# Nanobody design against an actinomycete TetR/AcrR family regulator

Target, a TetR/AcrR family transcriptional regulator from Actinomycetes (possibly a single domain): MSLREQKKLETRQAISSVATRLFIRHGFDQVTIADVAEAARVAKMTVTNHFSRKEDLVFDIRNDFVDWPANLVRAAPEIPALVAVRDGCFAELDKAGPMLGFADVSFVRMVRQSERLTSALRDMHVDREIQLAAALYDRHPDRDLLARTAGAHLTSVLRLLLADVWQLTWQDVKRDELVKQIRDSAAVAFGQLEPALGDF

Starting nanobody: QLQLVETGGGLVKPGGSLRLSCVVSGFDAAIVWLAWVRQAPGKELEWVSDIVFGGEDTYYADSVKGRFTISTDNAKNTLYLQMSSLKPEDTAVYYCARIKYKFFRWKYYWGQGTQVTVSS

The two are predicted to dock like this:
Amino acid sequence: MSLREQKKLETRQAISSVATRLFIRHGFDQVTIADVAEAARVAKMTVTNHFSRKEDLVFDIRNDFVDWPANLVRAAPEIPALVAVRDGCFAELDKAGPMLGFADVSFVRMVRQSERLTSALRDMHVDREIQLAAALYDRHPDRDLLARTAGAHLTSVLRLLLADVWQLTWQDVKRDELVKQIRDSAAVAFGQLEPALGDF
Amino acid sequence: QLQLVETGGGLVKPGGSLRLSCVVSGFDAAIVWLAWVRQAPGKELEWVSDIVFGGEDTYYADSVKGRFTISTDNAKNTLYLQMSSLKPEDTAVYYCARIKYKFFRWKYYWGQGTQVTVSS
């Protein structure tokens, strides 16, 4: 990555950070792109050059989030897809990482209070499924339906686990108990999928 | 790499005032978001106030609104916290910190801190 590209990334991240703070304080719908630009001390066009949509200011890691399950599968081609995703899920649980939705309660509250943000999150889960199905298809191109159904099953587990992380965060469950409950749920959910997915 | 050095702490009686300073160097981005955070004995870190360096939009915790004022001096590359009407519950180590919001969480990168003690 060139120095110019590094500086653009840092600017993008800084704008997202300032914007998210404003959204948490005032509500997503109440803050304009112009307000973000003023608070970040940049031109409005600088904000729109970095972010195509207002929701992208909140979900600034969207591409990493969407690609994550597919990348787990692609990084471990000799391992069954269920195992690759499950092992990645448990590793993410151990670090309370963002790929399973670990977040401050203020972020969760902000998203839940906006129909635009909840819709954007749903779209990100759908995009996860599409990317994972593509990675599974690349493993076994003669088994398109199985790739699509396996992708749907695996990302449904991830989506439901994230929903549970957010619900427990909302209920102020302590981090260590939250992680324990989600780990137990994940073990059950992946166990239920094992007969359906086999060695795929 | 951004460097943050705090000064100005000390012992003060209830109702008194102090001004904390944080000299900022090694700017590594065009937009630098800074905060004061504090940690009372045996307590978790508490966000106090924040500002984008050189900006005018200021934010305060409810516990300090109306008593504390955050500001910057661009010529001196310095962040300030003017504290007035100090209370014993304001006793803490105060840190100058850089804020980033990453991965759905606030991340703080702070200096060594300066002790503020409010007691009669």
């Amino acid at each position: 990555m060139s120095l110019r590209e590094q500086k653009k990334l840092e600017t993008r991240q800084a704008i997202s950070s300032v914007a998210t703070r404003l959204f948490i304080r005032h509500g997503f719908d109440q803050v304009t792109i112009a307000d973000v630009a003023e608070a970040a001390r940049v031109a409005k066009m600088t904000v729109t050059n970095h972010f195509s949509r207002k929701e992208d200011l909140v979900f600034d890691i969207r591409n990493d989030f969407v690609d994550w399950p597919a990348n787990l599968v692609r990084a471990a081609p000799e391992i069954p897809a269920l195992v690759a995703v499950r092992d990645g899920c448990f590793a993410e649980l151990d670090k309370a990482g963002p790929m399973l939705g670990f977040a401050d309660v203020s972020f969760v509250r902000m998203v839940r209070q906006s129909e635009r943000l909840t819709s954007a999150l749903r779209d990100m889960h759908v995009d996860r499924e599409i990317q994972l199905a593509a990675a599974l298809y690349d493993r076994h191109p003669d088994r398109d339906l199985l790739a699509r159904t396996a992708g749907a099953h695996l990302t449904s587990v991830l989506r439901l686990l994230l929903a549970d992380v957010w619900q427990l965060t909302w209920q102020d469950v302590k981090r260590d108990e939250l992680v324990k409950q989600i780990r137990d749920s994940a073990a059950v959910a992946f166990g239920q999928l094992e007969p359906a997915l086999g060695d795929f | 790499q951004l460097q943050l050095v705090e000064t100005g702490g000390g012992l003060v009686k209830p109702g008194g005032s102090l001004r904390l300073s944080c000299v900022v160097s090694g700017f590594d981005a065009a937009i630098v978001w800074l905060a004061w955070v504090r940690q009372a004995p045996g307590k978790e870190l508490e966000w106090v106030s924040d500002i984008v360096f050189g900006g005018e939009d200021t934010y305060y915790a409810d516990s300090v609104k109306g008593r504390f004022t955050i500001s910057t001096d661009n010529a001196k590359n310095t962040l300030y916290l003017q504290m007035s009407s100090l209370k014993p519950e304001d006793t803490a180590v105060y840190y100058c910190a850089r804020i980033k919001y990453k991965f759905f969480r606030w991340k703080y990168y702070w200096g060594q801190g300066t002790q503020v003690t409010v007691s009669s």

The starting nanobody sits against the target helix carrying Ser17, Val18, Arg21 and Arg25, while its CDR3 loop reaches a hydrophobic patch around target Ile61, Pro98 and Phe107. Numbering is sequential along each chain and follows no antibody scheme.

Nothing here is measured in a lab: both the structures and the effects of the replacements are computed. Each step is compared with the working design, the best so far, and only an improvement is carried forward.

## CDR3 and the arginine pair

Step 1 changes binder phenylalanine 104 to asparagine. The ring rests on target Ile61, Pro98, Ala103 and Phe107, and its backbone hydrogen-bonds to that of target Asp104. Predicted binding is essentially unchanged. The variant has no reliable pose to explain why losing the ring is tolerated.

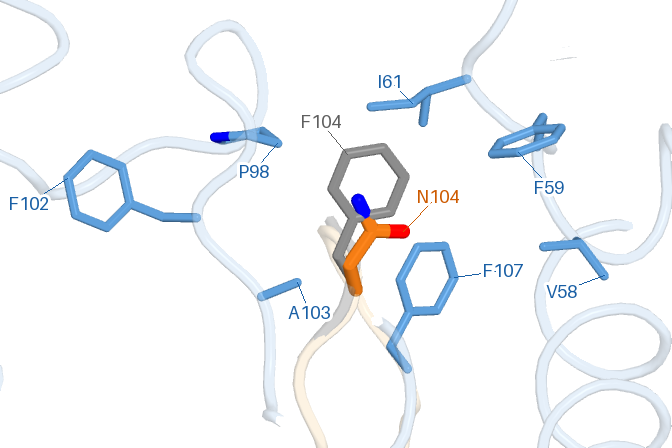
Phenylalanine 104 to asparagine, with the old side chain gray, the new one orange and target residues, including Ile61, Pro98 and Phe107, blue. Here and below, any dashes link polar atoms that lie close in one sampled model; a bond that most other predictions lack is treated as absent in the text.

Step 2 changes binder arginine 105 to histidine. The arginine hydrogen-bonds to the backbone of target Ala96 and touches Ala103 and Asp104, but lies near the target's similarly charged Arg175. The replacement is predicted to be harmless, with no gain. The histidine's contacts are uncertain.

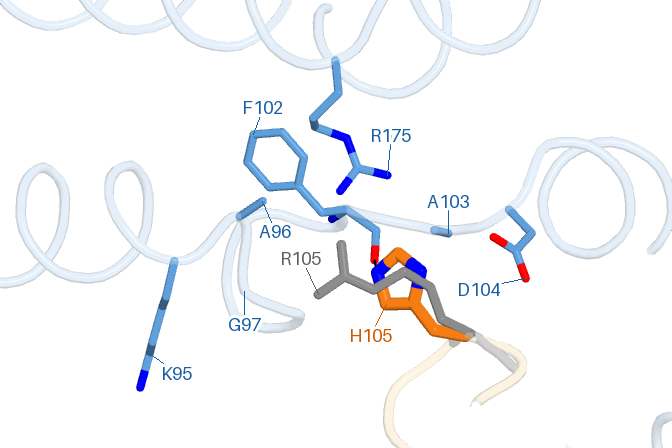
Arginine 105 to histidine, near target Ala96, Asp104 and Arg175.

Step 3 combines binder aspartate 50 to phenylalanine, phenylalanine 104 to tryptophan and tryptophan 106 to asparagine. Asp50 forms salt bridges with target Arg21 and Arg25, and Phe104 covers the hydrophobic patch. Trp106 lies against target Arg21 and Ile24, with a backbone hydrogen bond to Asp104. Predicted affinity falls. No dependable pose emerges, and the loss cannot be assigned to any one replacement.

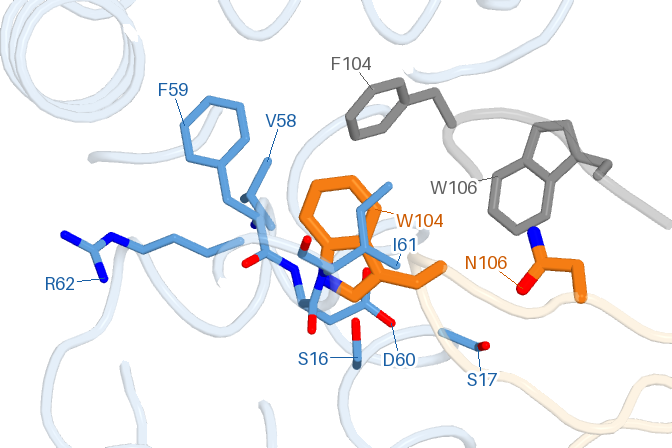
Phenylalanine 104 to tryptophan and tryptophan 106 to asparagine, laid onto the earlier pose beside target Ser17, Phe59 and Ile61.

Step 4 changes only binder aspartate 50, the partner of target Arg21 and Arg25, to tyrosine. Predicted binding is reduced. The new contacts are unresolved, but a neutral ring probably cannot stand in for a carboxylate facing two positive charges.

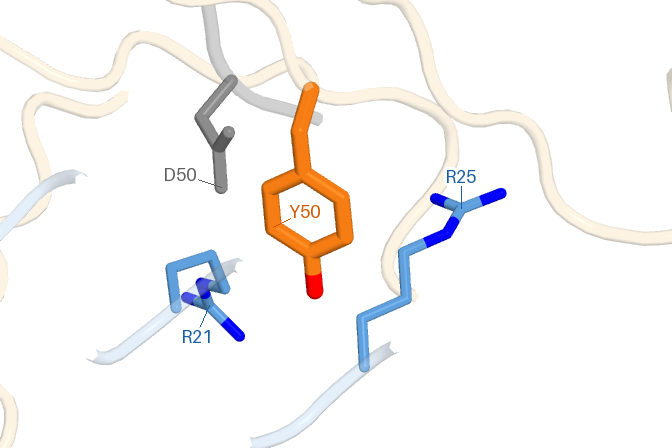
Aspartate 50 to tyrosine, with target Arg21 and Arg25.

Step 5 takes binder phenylalanine 104, on the hydrophobic patch, to isoleucine. This is predicted to be harmful, and the variant cannot be placed reliably. Since asparagine is tolerated, hydrophobicity alone does not explain this position. Isoleucine's branching next to the backbone may suit the loop poorly.

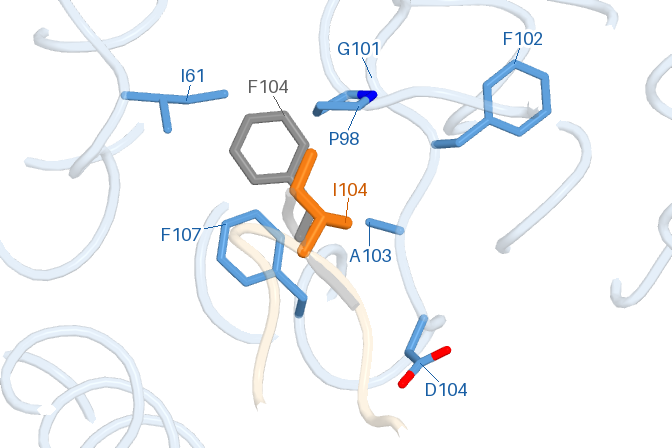
Phenylalanine 104 to isoleucine, among target Ile61, Pro98 and Phe107.

Step 6 changes binder tryptophan 106 to aspartate, removing the ring that lies on target Arg21 and Ile24. Predicted affinity falls. Without a trustworthy pose, one can only infer that a small charged group covers this surface poorly, even with an arginine nearby.

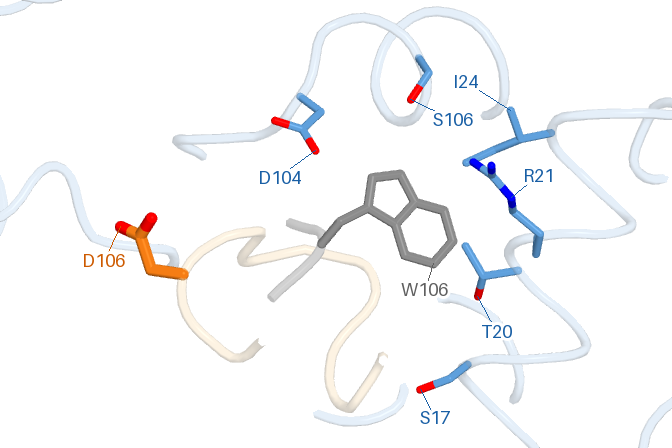
Tryptophan 106 to aspartate, laid onto the earlier pose beside target Thr20, Arg21 and Ile24.

Step 7 changes binder arginine 105, beside target Ala96, Ala103, Asp104 and Arg175, to glutamine. Predicted binding is improved, and Gln105 enters the working design. It only grazes target Ala96, Phe102, Ala103 and Asp104. Binder Trp106 gains contact with target Thr20, while binder Trp33 loses target Val18. Less repulsion from Arg175 may contribute, but the largely neutral histidine brings no gain, so shape probably matters too.

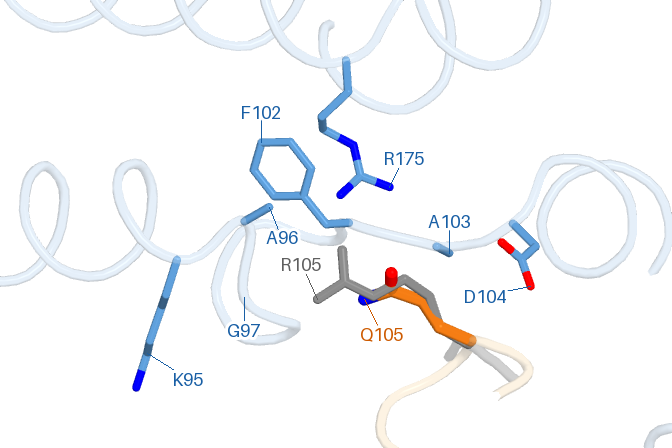
Arginine 105 to glutamine, near target Ala96, Phe102 and Arg175.

## Around target Gln13, Arg41 and the hydrophobic patch

Step 8 changes binder lysine 102, which just brushes target Gln13, to leucine. Predicted affinity holds level, so the lysine stays. Leucine sits more fully against Gln13, but a nonpolar contact with this polar residue seems to add little.

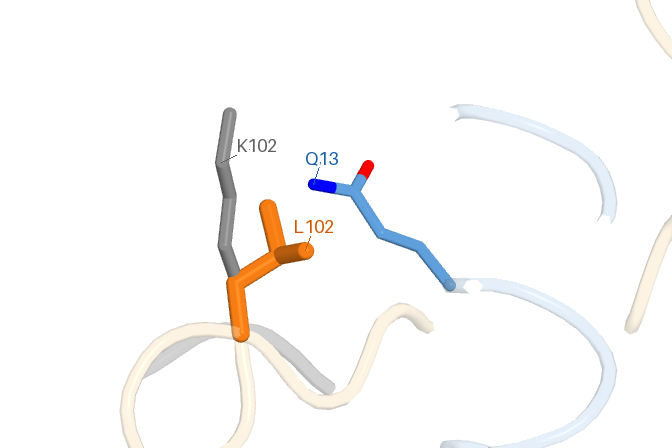
Lysine 102 to leucine, beside target Gln13.

Step 9 changes binder glycine 54 to alanine in CDR2, where the backbone hydrogen-bonds to target Arg41. The replacement is predicted to be helpful and is kept. Ala54 makes only light contact with Arg41, and binder Ile31 gains contact with target Ala40. Alanine allows fewer backbone conformations than glycine and may steady the loop.

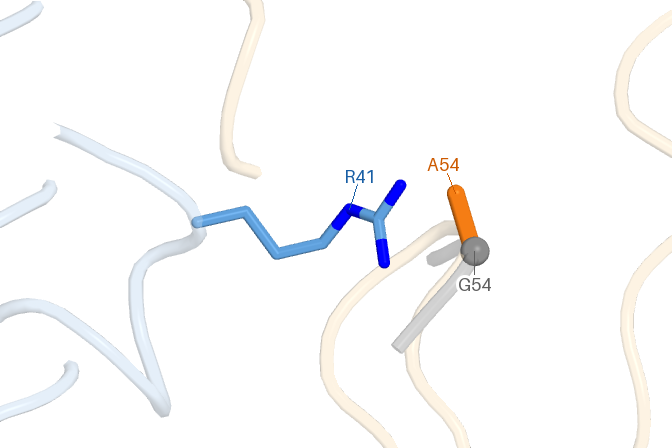
Glycine 54 to alanine, beside target Arg41.

Step 10 changes binder phenylalanine 103 to glycine. In the working design this ring touches target Phe59, Ile61, Phe65, Pro98 and Met124, and the backbone hydrogen-bonds to target Asp60. Predicted affinity rises, and Gly103 is carried forward. Only the backbone bond remains at this position. Neighbouring binder Phe104 gains target Phe65 and Gly101 while losing Val58 and Trp166. Two adjacent rings may crowd the patch, with glycine letting the remaining one settle.

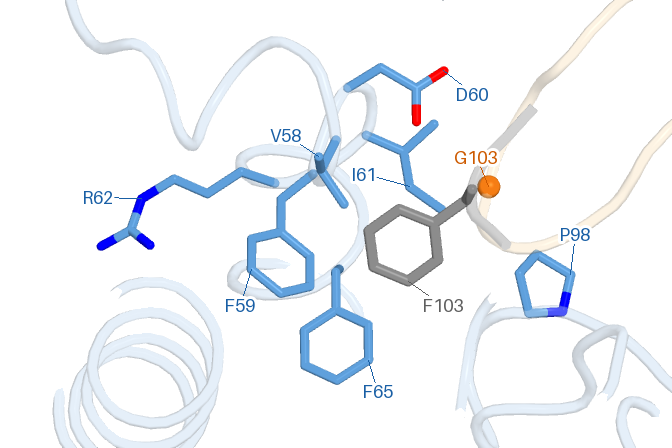
Phenylalanine 103 to glycine, with target Phe59, Asp60, Ile61 and Phe65.

Step 11 changes binder glutamine 105 to methionine. The glutamine now hydrogen-bonds to the backbones of target Ala96 and Phe102 and leans on Phe102. Predicted binding is about the same, so Gln105 remains. Methionine contacts target Phe102 and Ala103. Elsewhere, binder Asp28 gains a salt bridge to target Lys7, and binder Asp50 loses a backbone hydrogen bond to target Arg21. Packing by a side chain of similar length may offset the lost bonds.

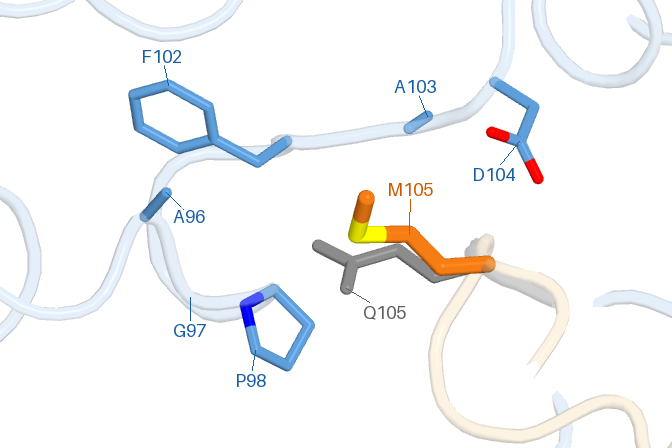
Glutamine 105 to methionine, near target Ala96, Phe102 and Ala103.

Step 12 combines binder valine 52 to threonine, lysine 102 to alanine and phenylalanine 104 to glutamine. Val52 touches target Val18, and Lys102 now touches target Ile61. Phe104 sits among target Phe59, Phe65, Pro98, Gly101, Ala103 and Phe107, its backbone bonded to that of Asp104. Predicted affinity falls sharply, and no reliable pose is found. Stripping nonpolar surface from several places at once is a plausible cause, though the separate effects are unknown.

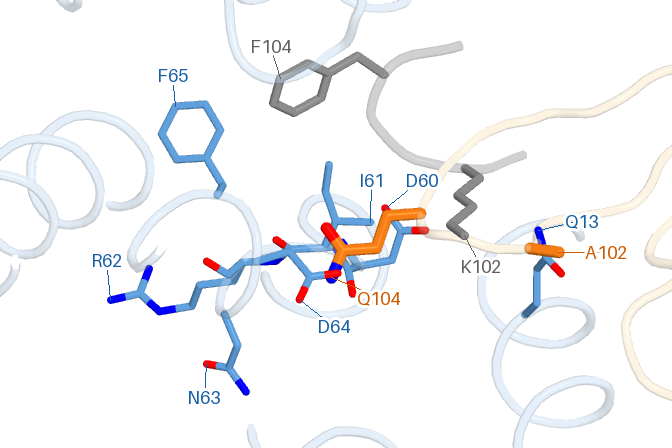
Phenylalanine 104 to glutamine and lysine 102 to alanine, laid onto the earlier pose near target Gln13, Ile61 and Phe65.

Step 13 changes binder glutamine 105 to asparagine, shortening the side chain that bonds to target Ala96 and Phe102. The replacement is predicted to be harmful. Asn105 touches target Ala103 but makes neither hydrogen bond, and binder Lys102 loses target Ile61. Taken with methionine, this suggests that reach matters more than the amide itself.

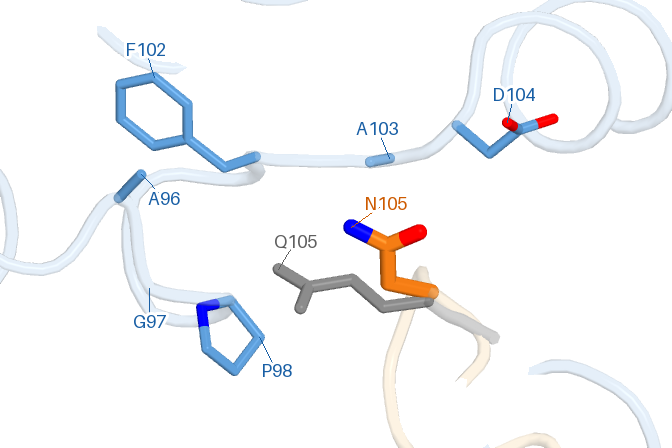
Glutamine 105 to asparagine, near target Ala96, Phe102 and Ala103.

## CDR1 and CDR2 along the target helix

Step 14 changes binder aspartate 50 to asparagine. The aspartate has salt bridges to target Arg21 and Arg25, plus a backbone hydrogen bond to Arg21. Predicted binding is greatly reduced. The pose is uncertain, but asparagine keeps the size and drops the charge, so this result and the tyrosine one both point to a need for negative charge.

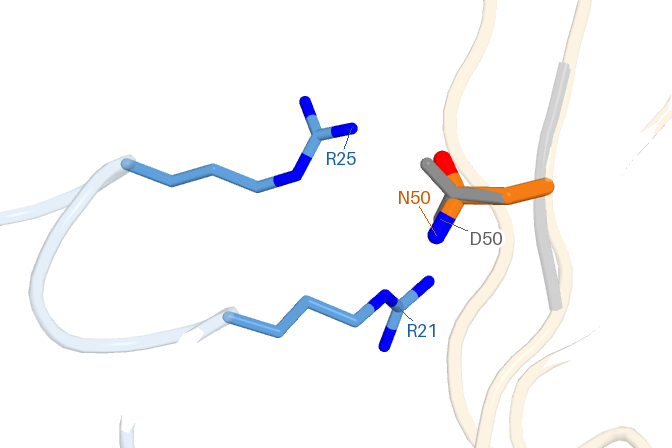
Aspartate 50 to asparagine, laid onto the earlier pose with target Arg21 and Arg25.

Step 15 changes binder valine 52, which rests on target Val18, to isoleucine. Predicted affinity rises, and Ile52 joins the working design. It keeps Val18 and also reaches target Arg21 and Leu22, so the extra carbon probably fills space against the helix.

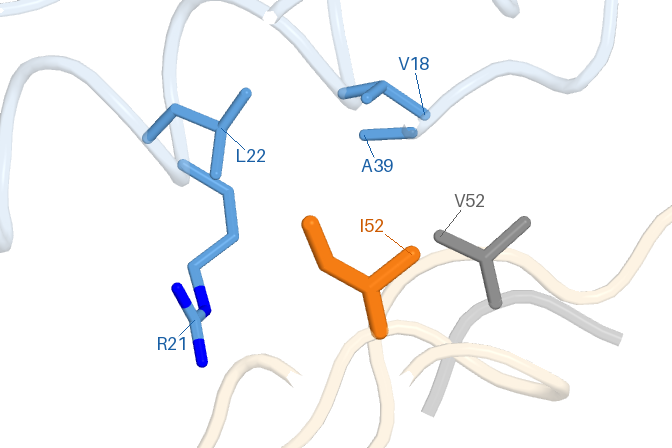
Valine 52 to isoleucine, against target Val18, Arg21 and Leu22.

Step 16 makes three replacements in the binder's CDR1: isoleucine 31 to proline, valine 32 to tyrosine and tryptophan 33 to isoleucine. At this stage Ile31 and Val32 have no consistent target contact, and Trp33 lies on target Arg21. Predicted binding is improved, and all three are kept.

Pro31 meets target Ala14 and Ala40, Ile33 meets target Ser17 and Arg21, and Tyr32 finds no lasting partner. Binder Tyr101 gains a backbone hydrogen bond to target Gln13, and binder Trp106 gains packing against target Ser17 and Arg21 while losing a hydrogen bond to Asp104. Binder Asp57 and Phe104 lose their respective contacts with target His26 and Ala103. The reshaped loop may seat the nanobody more snugly on the helix, but no single replacement can be credited.

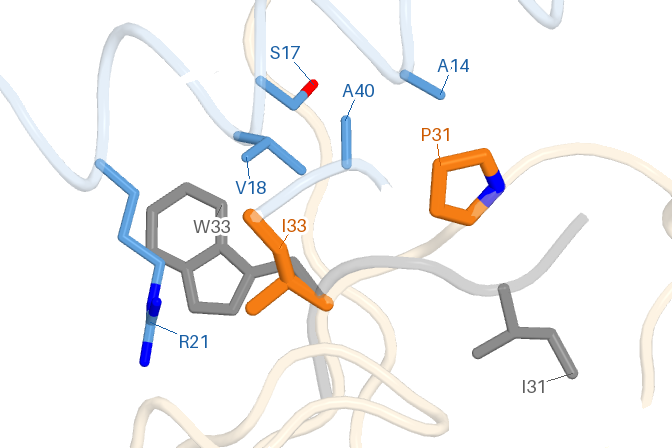
Isoleucine 31 to proline and tryptophan 33 to isoleucine, with the old binder laid onto the new pose by target Ala14, Ser17, Arg21 and Ala40.

Step 17 changes binder glutamate 56, which has no stable contact with the target, to glycine. Predicted binding is effectively unchanged, and Glu56 stays. Gly56 only skims target Arg41, suggesting that this position contributes little.

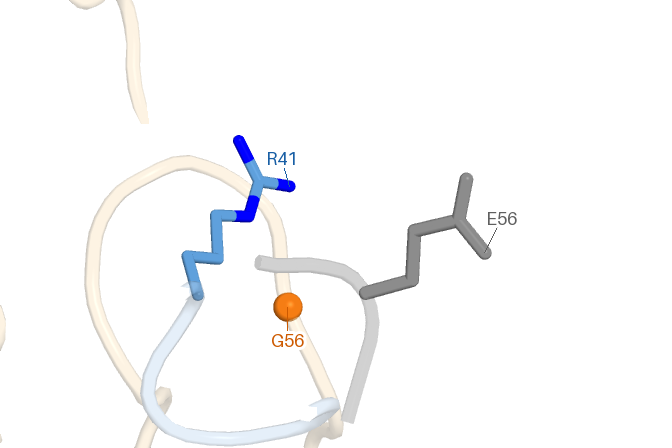
Glutamate 56 to glycine, near target Arg41.

## The whole interface

The best design comes from step 16, and its predicted binding is far better than that of the start. It carries Pro31, Tyr32, Ile33, Ile52, Ala54, Gly103 and Gln105.

Final nanobody: QLQLVETGGGLVKPGGSLRLSCVVSGFDAAPYILAWVRQAPGKELEWVSDIIFAGEDTYYADSVKGRFTISTDNAKNTLYLQMSSLKPEDTAVYYCARIKYKGFQWKYYWGQGTQVTVSS

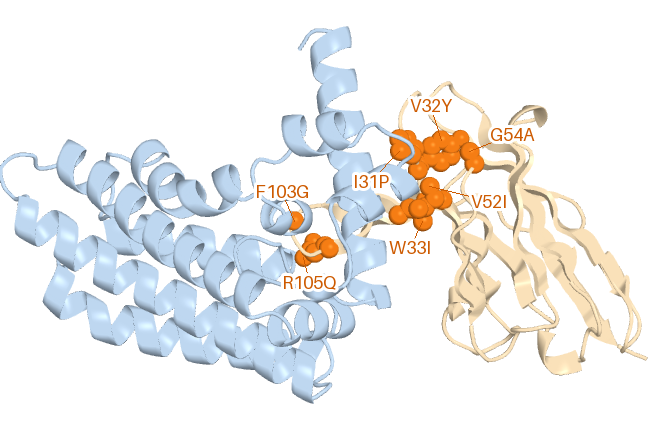
The final complex, with the target pale blue, the binder pale orange and side chains that differ from the start as orange spheres.

Along the helix, the predictions favor a negative charge at binder position 50, facing target Arg21 and Arg25. Around it they favor compact nonpolar residues: isoleucine at 52 against target Val18, alanine at 54 beside target Arg41, and Pro31 and Ile33, tested only as a set with Tyr32. Binder Trp106 covers the helix from Ser17 to Ile24. Binder Asp57, Tyr59 and Tyr101 also contribute modelled contacts, though no step tests them.

At the hydrophobic patch, the predictions favor glycine at binder position 103 next to Phe104, although asparagine at 104 is tolerated in the starting design. Position 105 does best with a long, flexible, uncharged side chain, glutamine or methionine, that reaches target Phe102. The predictions argue against neutralizing binder Asp50, against isoleucine at 104, asparagine at 105 or aspartate at 106, and against removing nonpolar surface from 52, 102 and 104 together.